# A minibinder against the helices and C-terminal loop of a MADF domain-containing protein

A tyrosine on a loop near the C-terminus is the landmark of this site, lying beside a helical surface rich in aromatic side chains. The target is a MADF domain-containing protein from Ecdysozoa, and the binder is an 86-residue helical miniprotein. All structures and binding effects described here come from computational prediction, with no laboratory measurement behind them.

Target sequence: MEEMQQHNMSWIEVQFLKKAVDILCQCRQTLMCTYVFAYYLKKNNQSLIFEENQKDLETATETLSEYLERDITSENLADIKQKVQDKYRYCEKRRKALLDHVHEGYEKDWWEYTIN

Starting binder: QDLRDLLRELREAARDVERNETQENVKELFRLLFEVQVRVAEVAIDRDDYEEFQDRVLRFVFRVLRDRDDKRDFEDFLDAFFEFLQ

Predicted complex (target, then binder):
Amino acid sequence: MEEMQQHNMSWIEVQFLKKAVDILCQCRQTLMCTYVFAYYLKKNNQSLIFEENQKDLETATETLSEYLERDITSENLADIKQKVQDKYRYCEKRRKALLDHVHEGYEKDWWEYTIN
Amino acid sequence: QDLRDLLRELREAARDVERNETQENVKELFRLLFEVQVRVAEVAIDRDDYEEFQDRVLRFVFRVLRDRDDKRDFEDFLDAFFEFLQ
């Protein structure tokens, strides 16, 4: 946002970056919880699906982070905006899908843990 | 409000796991942890506070489930988060 103001871009034109950062933070926090969960989770068919969902969210989150690190100019703004908006929408969708799958596992009693 | 109650429940679930590590208690701990994930997205918080919150949550969950001896970080986390909500 500060770099965009240095290039005299309007605040309206950069609101997509604020949304993208919010989504990025949410996804990173969710992933942190998933690493602890996965560490203790016994393997079964549902844990393998969870790991695929986790990997998909990881990849999407890394891509979004990379897009947000790029220098933005008046000449590339439209292209970066398209990529960022498409990616943070995908991140939102995958984060929700991951959380919904975890919740379904609580309802159907799929999750078992490695306990001593 | 709702988040504050949820965090209180998470604290009690952590104490239950510490006292008696069973499938039921660990299941409840993780259920509440993921419910917090849902509710944190609904709260407008400052970016620096959000990252500090994430670091404290990660540090606490690893310590509770791995070491079982140091819950001070979790109590500090709850105190800081309740102060943030005011």
């Amino acid at each position: 946002m500060e770099e965009m103001q240095q290039h005299n871009m309007s605040w309206i034109e950069v609101q997509f970056l604020k949304k993208a950062v919010d989504i990025l933070c949410q996804c990173r926090q969710t992933l942190m919880c998933t690493y602890v969960f996965a560490y203790y989770l016994k393997k079964n068919n549902q844990s393998l699906i969870f790991e695929e969902n986790q990997k998909d969210l990881e990849t999407a989150t890394e891509t979004l982070s990379e897009y947000l690190e790029r220098d933005i100019t008046s000449e590339n703004l439209a292209d970066i905006k398209q990529k960022v908006q498409d990616k943070y929408r995908y991140c939102e969708k995958r984060r929700k899908a991951l959380l919904d799958h975890v919740h379904e596992g609580y309802e159907k009693d799929w999750w078992e843990y490695t306990i001593n | 409000q709702d988040l504050r109650d949820l965090l209180r429940e998470l604290r009690e679930a952590a104490r239950d796991v510490e006292r008696n590590e069973t499938q039921e208690n660990v299941k409840e701990l993780f259920r509440l942890l993921f419910e917090v994930q849902v509710r944190v997205a609904e709260v407008a918080i400052d970016r620096d506070d959000y990252e500090e919150f994430q670091d404290r949550v990660l540090r606490f969950v690893f310590r509770v489930l791995r070491d079982r001896d140091d819950k001070r970080d979790f109590e500090d986390f709850l105190d800081a988060f309740f102060e943030f909500l005011q």

That tyrosine is target Tyr113. The binder's helix 2 runs from it across target Phe37 and Cys33, while helix 3 lies alongside, from target Cys25 to Tyr40. Each round makes two swaps in the running best, initially the starting binder.

## Helix 3 and the aromatic patch

Round 1. With Gln54Arg and Leu58Tyr in place, the binder is predicted to underperform the running best. Gln54 rests against target Gln29 and Met32, whereas arginine only grazes target Cys25. Tyr58 keeps leucine's contact with target Met32, so the loss at position 54 is the more visible explanation.

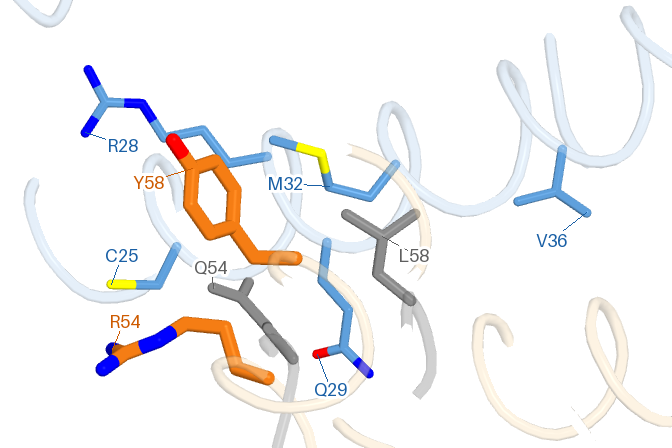
Gln54Arg and Leu58Tyr near target Cys25, Gln29 and Met32, with old side chains gray, new ones orange and target residues blue. Dashes in these pictures mark polar contacts in a single prediction; a bond that most other predictions lack is treated as absent in the text.

Round 2. As for Phe30Tyr with Leu33Met, the modelled binder ends up binding far worse. Binder Phe30 sits among target Val36, Phe37, Tyr40 and Tyr113. Tyrosine loses Tyr40, perhaps because its hydroxyl fits this largely nonpolar patch poorly. Met33 keeps target Cys33 and adds Val36.

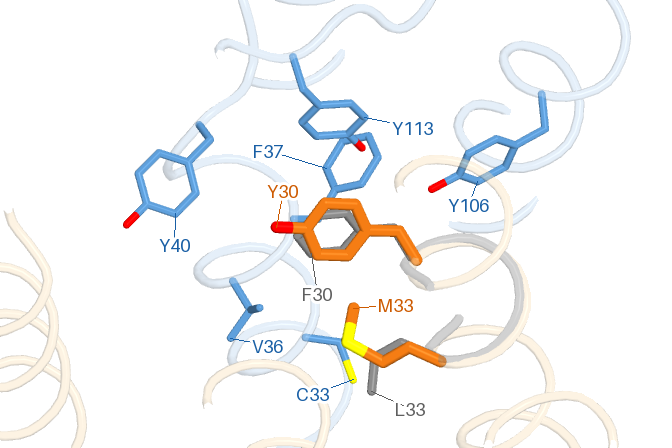
Phe30Tyr and Leu33Met with target Cys33, Val36, Phe37, Tyr40 and Tyr113.

Round 3. For the Gln23Asn and Phe62Leu variant, we'd expect weaker binding than the running best's. Gln23 hydrogen-bonds to the backbone of target Tyr113, but asparagine, one carbon shorter, retains only its contact with target Ile115. Position 62 trades target Val36 for Tyr39, and the binder shifts on the surface.

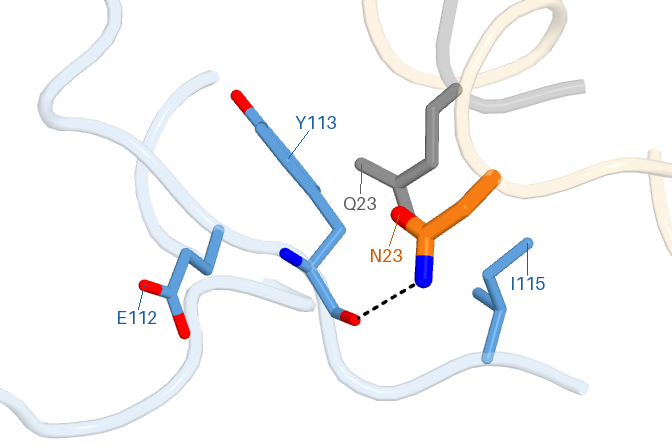
Gln23Asn beside target Glu112, Tyr113 and Ile115.

Round 4. For the Phe30Gln and Ala41Gly variant, the computed interface binds worse. Gln30 keeps target Phe37 and hydrogen-bonds to Tyr106, but gives up Val36, Tyr40 and Tyr113. Glycine, lacking alanine's methyl, hardly reaches target Gln26. The new polar bond apparently cannot repay the lost packing.

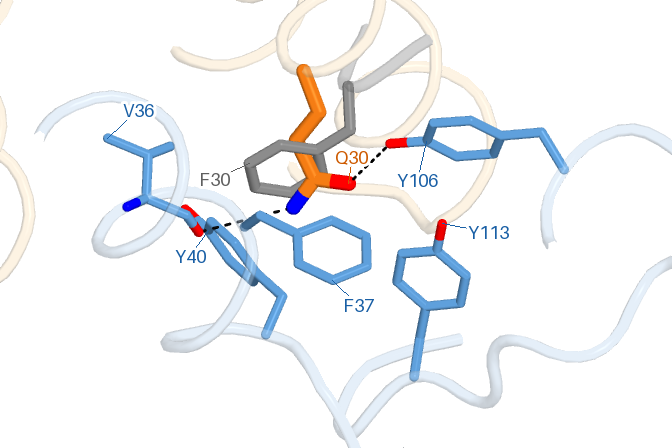
Phe30Gln among target Val36, Phe37, Tyr40, Tyr106 and Tyr113.

## Helix 2, from target Tyr106 to Cys33

Round 5. Introducing Lys27Tyr and Arg31Tyr sharply decreases predicted affinity. Lys27 forms a salt bridge with target Asp109, and Arg31 lies against target Tyr106, hydrogen-bonding to it through its own backbone. Tyrosines cannot supply the positive charge, but the variant has no reliable placement from which to read new contacts.

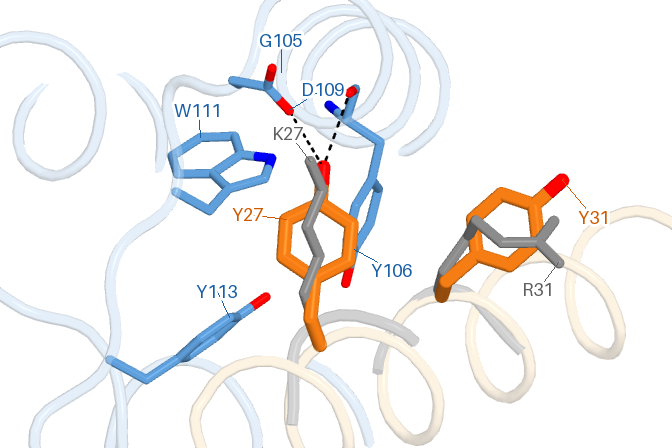
Lys27Tyr and Arg31Tyr near target Tyr106, Asp109 and Trp111.

Round 6. Leu33Met with Tyr50Gln appears to improve predicted binding. The longer, flexible methionine again spans target Cys33 and Val36. Position 50 leaves target Cys25 and Gln26 for a light touch on Gln29, while binder Arg47 gains a salt bridge with target Asp22. Either swap could be responsible, and both carry forward in the new running best. Methionine's presence here suggests that Phe30Tyr was the liability in round 2.

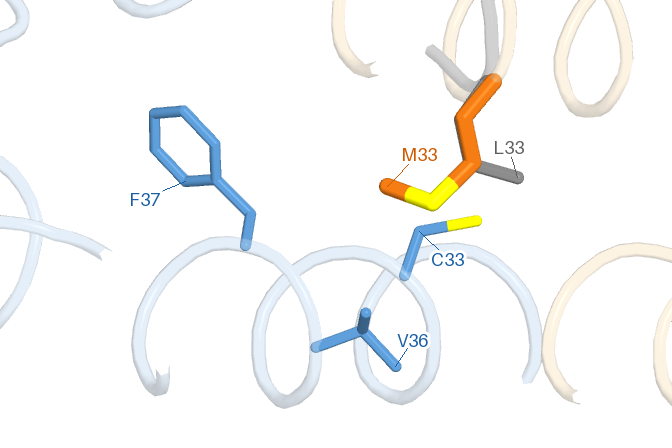
Leu33Met beside target Cys33, Val36 and Phe37.

Round 7. With Phe30Leu and Phe62His in place, the binder is expected to fall far short of the running best. Leu30 preserves the ring's hydrophobic neighbors, though its backbone loses a hydrogen bond to target Tyr106. Phe62, which now covers target Val36, Tyr39 and Tyr40, becomes a more polar histidine with no lasting contact, plausibly a large part of the cost.

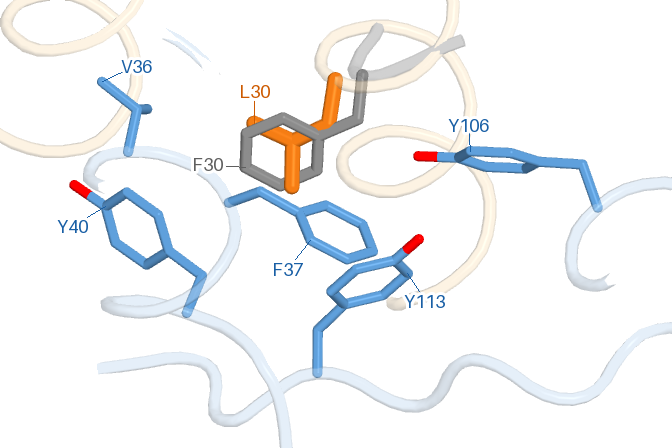
Phe30Leu among target Val36, Phe37, Tyr40 and Tyr113.

Round 8. As for Lys27Phe with Arg31Phe, the binder ends up binding far worse in the prediction. Both original residues contact target Tyr106, and Lys27 still pairs with Asp109. As with the tyrosines, no dependable arrangement emerges, suggesting that this edge needs at least one of its flexible, basic side chains.

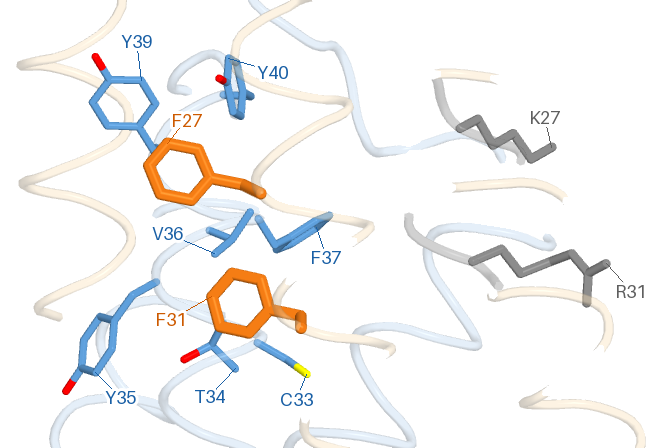
Lys27Phe and Arg31Phe, with the variant laid onto the earlier design's pose and target Cys33 through Phe37, Tyr39 and Tyr40 drawn.

## The polar rim and the hydrophobic center

Round 9. For the Gln37Asn and Arg47Lys variant, we'd expect binding on par with the running best's. Asn37 keeps the hydrogen bond to target Thr30 and trades one with Arg95 for one with the backbone of Gln29. Lys47 preserves the salt bridge to target Asp22. Conserved chemistry probably explains the tie, and neither swap is kept.

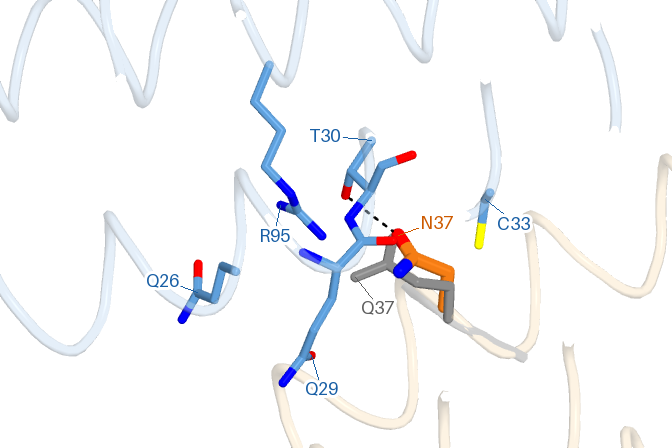
Gln37Asn near target Gln29, Thr30, Cys33 and Arg95.

Round 10. For the Phe30Tyr and Leu85Ala variant, the modelled interface binds far worse. Tyr30 hydrogen-bonds to the backbone of target Val36 but again loses Tyr40, as does binder Phe62. In helix 4, Ala85 touches target Met32 where leucine had no regular partner. Tyrosine's second poor showing, with a different companion, points toward position 30.

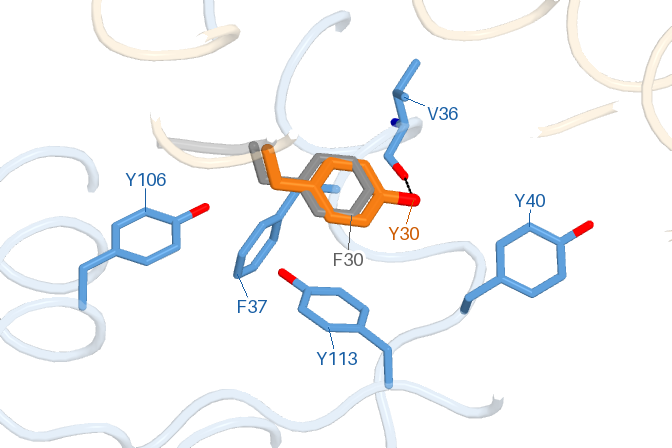
Phe30Tyr among target Val36, Phe37, Tyr40 and Tyr113.

Round 11. Introducing Arg47Gln and Leu58Arg decreases computed affinity. Neutral glutamine forfeits the salt bridge to target Asp22 and the contacts with Val21 and Cys25. Arg58 leaves the nonpolar patch of target Met32, Cys33 and Val36 that leucine covers, a poor home for a charge. The binder also shifts position.

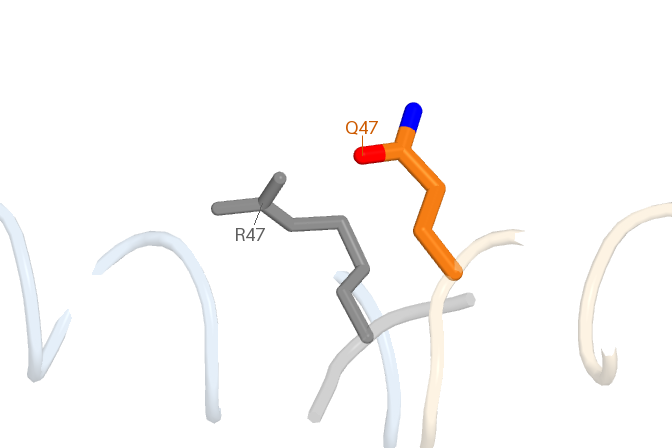
Arg47Gln, with the old binder laid onto the new pose and no target residue near enough to draw.

Round 12. Phe34Lys with Phe82Ile appears to impair predicted binding severely. Binder Phe34 nestles among target Cys33, Thr34, Phe37, Leu99 and Val102, where burying a lysine would likely be costly. Phe82, in helix 4, has no persistent target contact but might support the fold. The variant cannot be placed with confidence, so both explanations remain tentative.

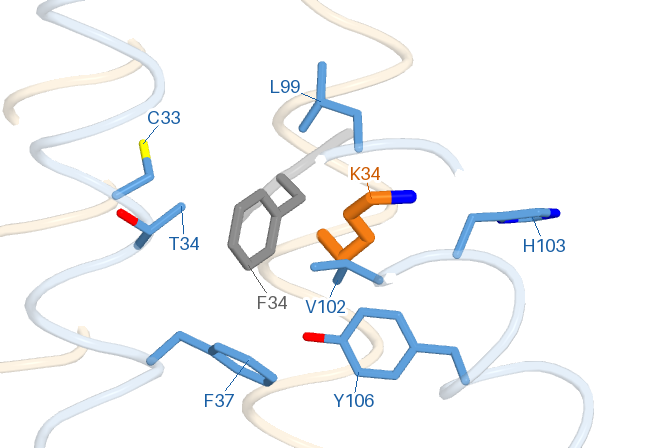
Phe34Lys near target Cys33, Thr34, Phe37, Leu99 and Val102.

Round 13. With Val26Phe and Phe34Met in place, the binder is predicted to underperform the running best by a wide margin. Met34 retains only target Cys33, suggesting that this pocket needs the ring's shape as well as its hydrophobicity. At position 26, the bulkier phenylalanine keeps target Ile115 but loses Tyr113.

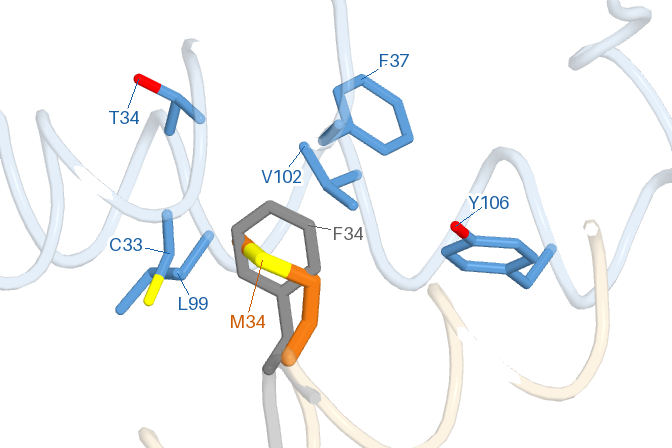
Phe34Met near target Cys33, Phe37, Leu99 and Val102.

## Around target Tyr40 and the C-terminal loop

Round 14. As for Phe30Glu with Leu85Trp, the modelled binder ends up binding worse. Glu30 touches and hydrogen-bonds to target Tyr113 but abandons Val36, Phe37 and Tyr40, consistent with a carboxylate being ill suited to that patch. Position 85 stays off the target as either residue.

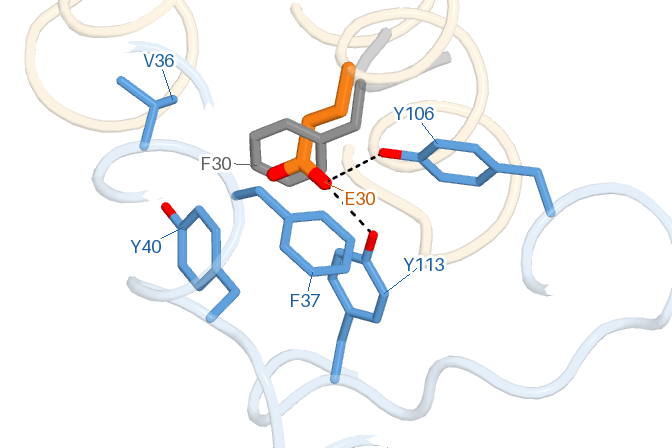
Phe30Glu near target Val36, Phe37, Tyr40 and Tyr113.

Round 15. For the Arg47Ile and Leu65Val variant, we'd expect much weaker binding than the running best's. Isoleucine cannot form a salt bridge with target Asp22 and makes no stable contact, while the shorter Val65 loses target Tyr40. Comparing lysine, glutamine and isoleucine suggests that positive charge is what matters at position 47.

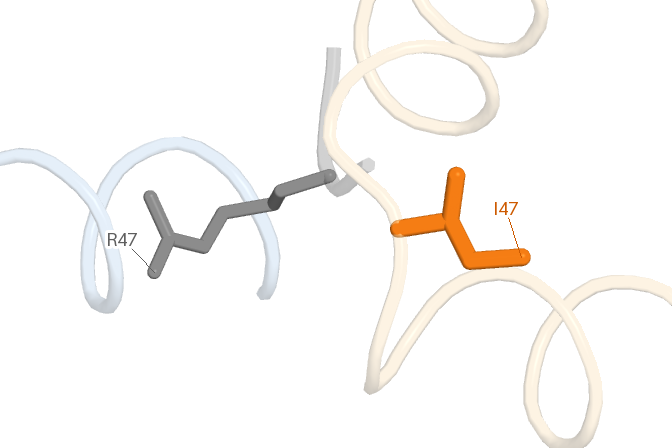
Arg47Ile, with the old binder laid onto the new pose and no target residue near enough to draw.

Round 16. For the Gln23Arg and Leu85Ala variant, the predicted interface binds far worse. Arginine moves the hydrogen bond from the backbone of target Tyr113 to that of Ile115 and approaches target Lys42, which may repel it. The binder shifts, and its Val26 loses target Tyr113. Position 85 has no consistent target contact before or after.

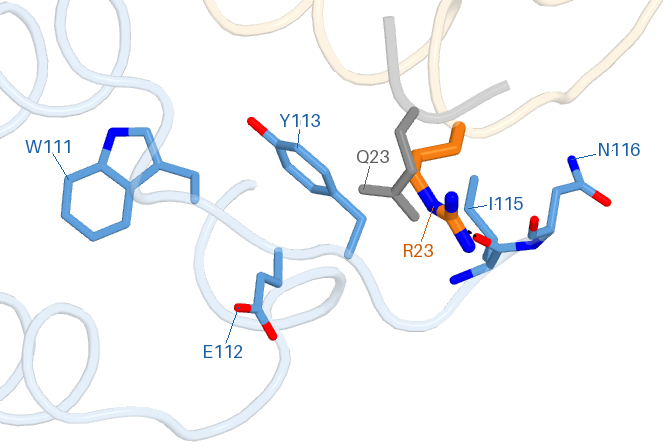
Gln23Arg beside target Glu112, Tyr113, Ile115 and Asn116.

Round 17. Introducing Glu18Ile and Leu65Val increases predicted affinity, and both swaps are kept. Position 18, in helix 1, lies off the interface before and after, and Val65 this time holds leucine's contact with target Tyr40. Binder Phe34 gains target Tyr106 and the backbone of binder Arg66 bonds to target Tyr40, while binder Glu21 loses target Asn116 and binder Phe30 loses target Val36. These exchanges do not clearly explain the gain. Valine's acceptance here does suggest that Arg47Ile drove the loss in round 15.

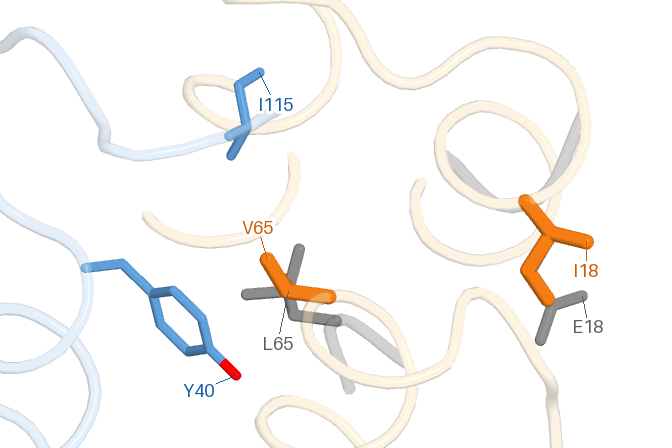
Leu65Val and Glu18Ile with target Tyr40 and Ile115.

## The resulting interface

The best design overall carries Glu18Ile, Leu33Met, Tyr50Gln and Leu65Val. It is predicted to bind far better than the starting binder, and its interface is modelled with confidence.

Final binder: QDLRDLLRELREAARDVIRNETQENVKELFRLMFEVQVRVAEVAIDRDDQEEFQDRVLRFVFRVVRDRDDKRDFEDFLDAFFEFLQ

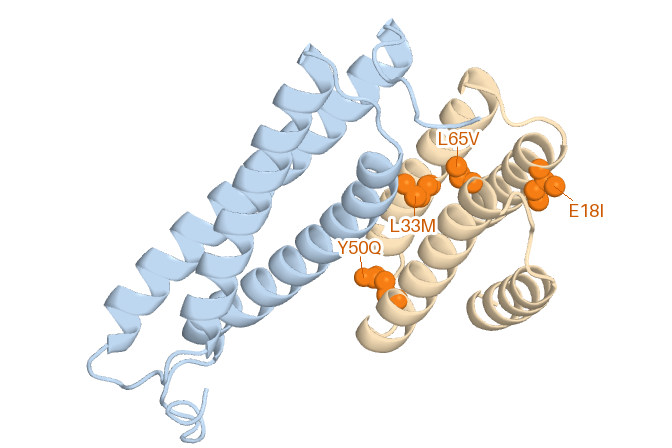
The whole final complex, with the target pale blue, the binder pale orange and the side chains that differ from the start as orange spheres.

Because swaps always come in pairs, preferences at single positions are inferences. The predictions favor a hydrophobic center built on binder Phe30, against target Phe37, Tyr40 and Tyr113, and binder Phe34, against target Phe37, Leu99 and Val102. Around it they favor nonpolar binder residues: Met33 and Leu58 over target Cys33 and Val36, Phe62 and Val65 by target Tyr40, and a compact Val26 against target Tyr113.

At the edges, they favor binder Gln23 bonding to the backbone of target Tyr113, an amide at binder position 37 for target Thr30, and binder Gln50 and Gln54 beside target Gln29. Positive charge is preferred at binder position 27, facing target Asp109, and at 47, facing target Asp22.

The changes they disfavor are replacing either central phenylalanine, even with a close relative, putting aromatics at both 27 and 31, removing the charge at 47, and placing arginine at 23, 54 or 58.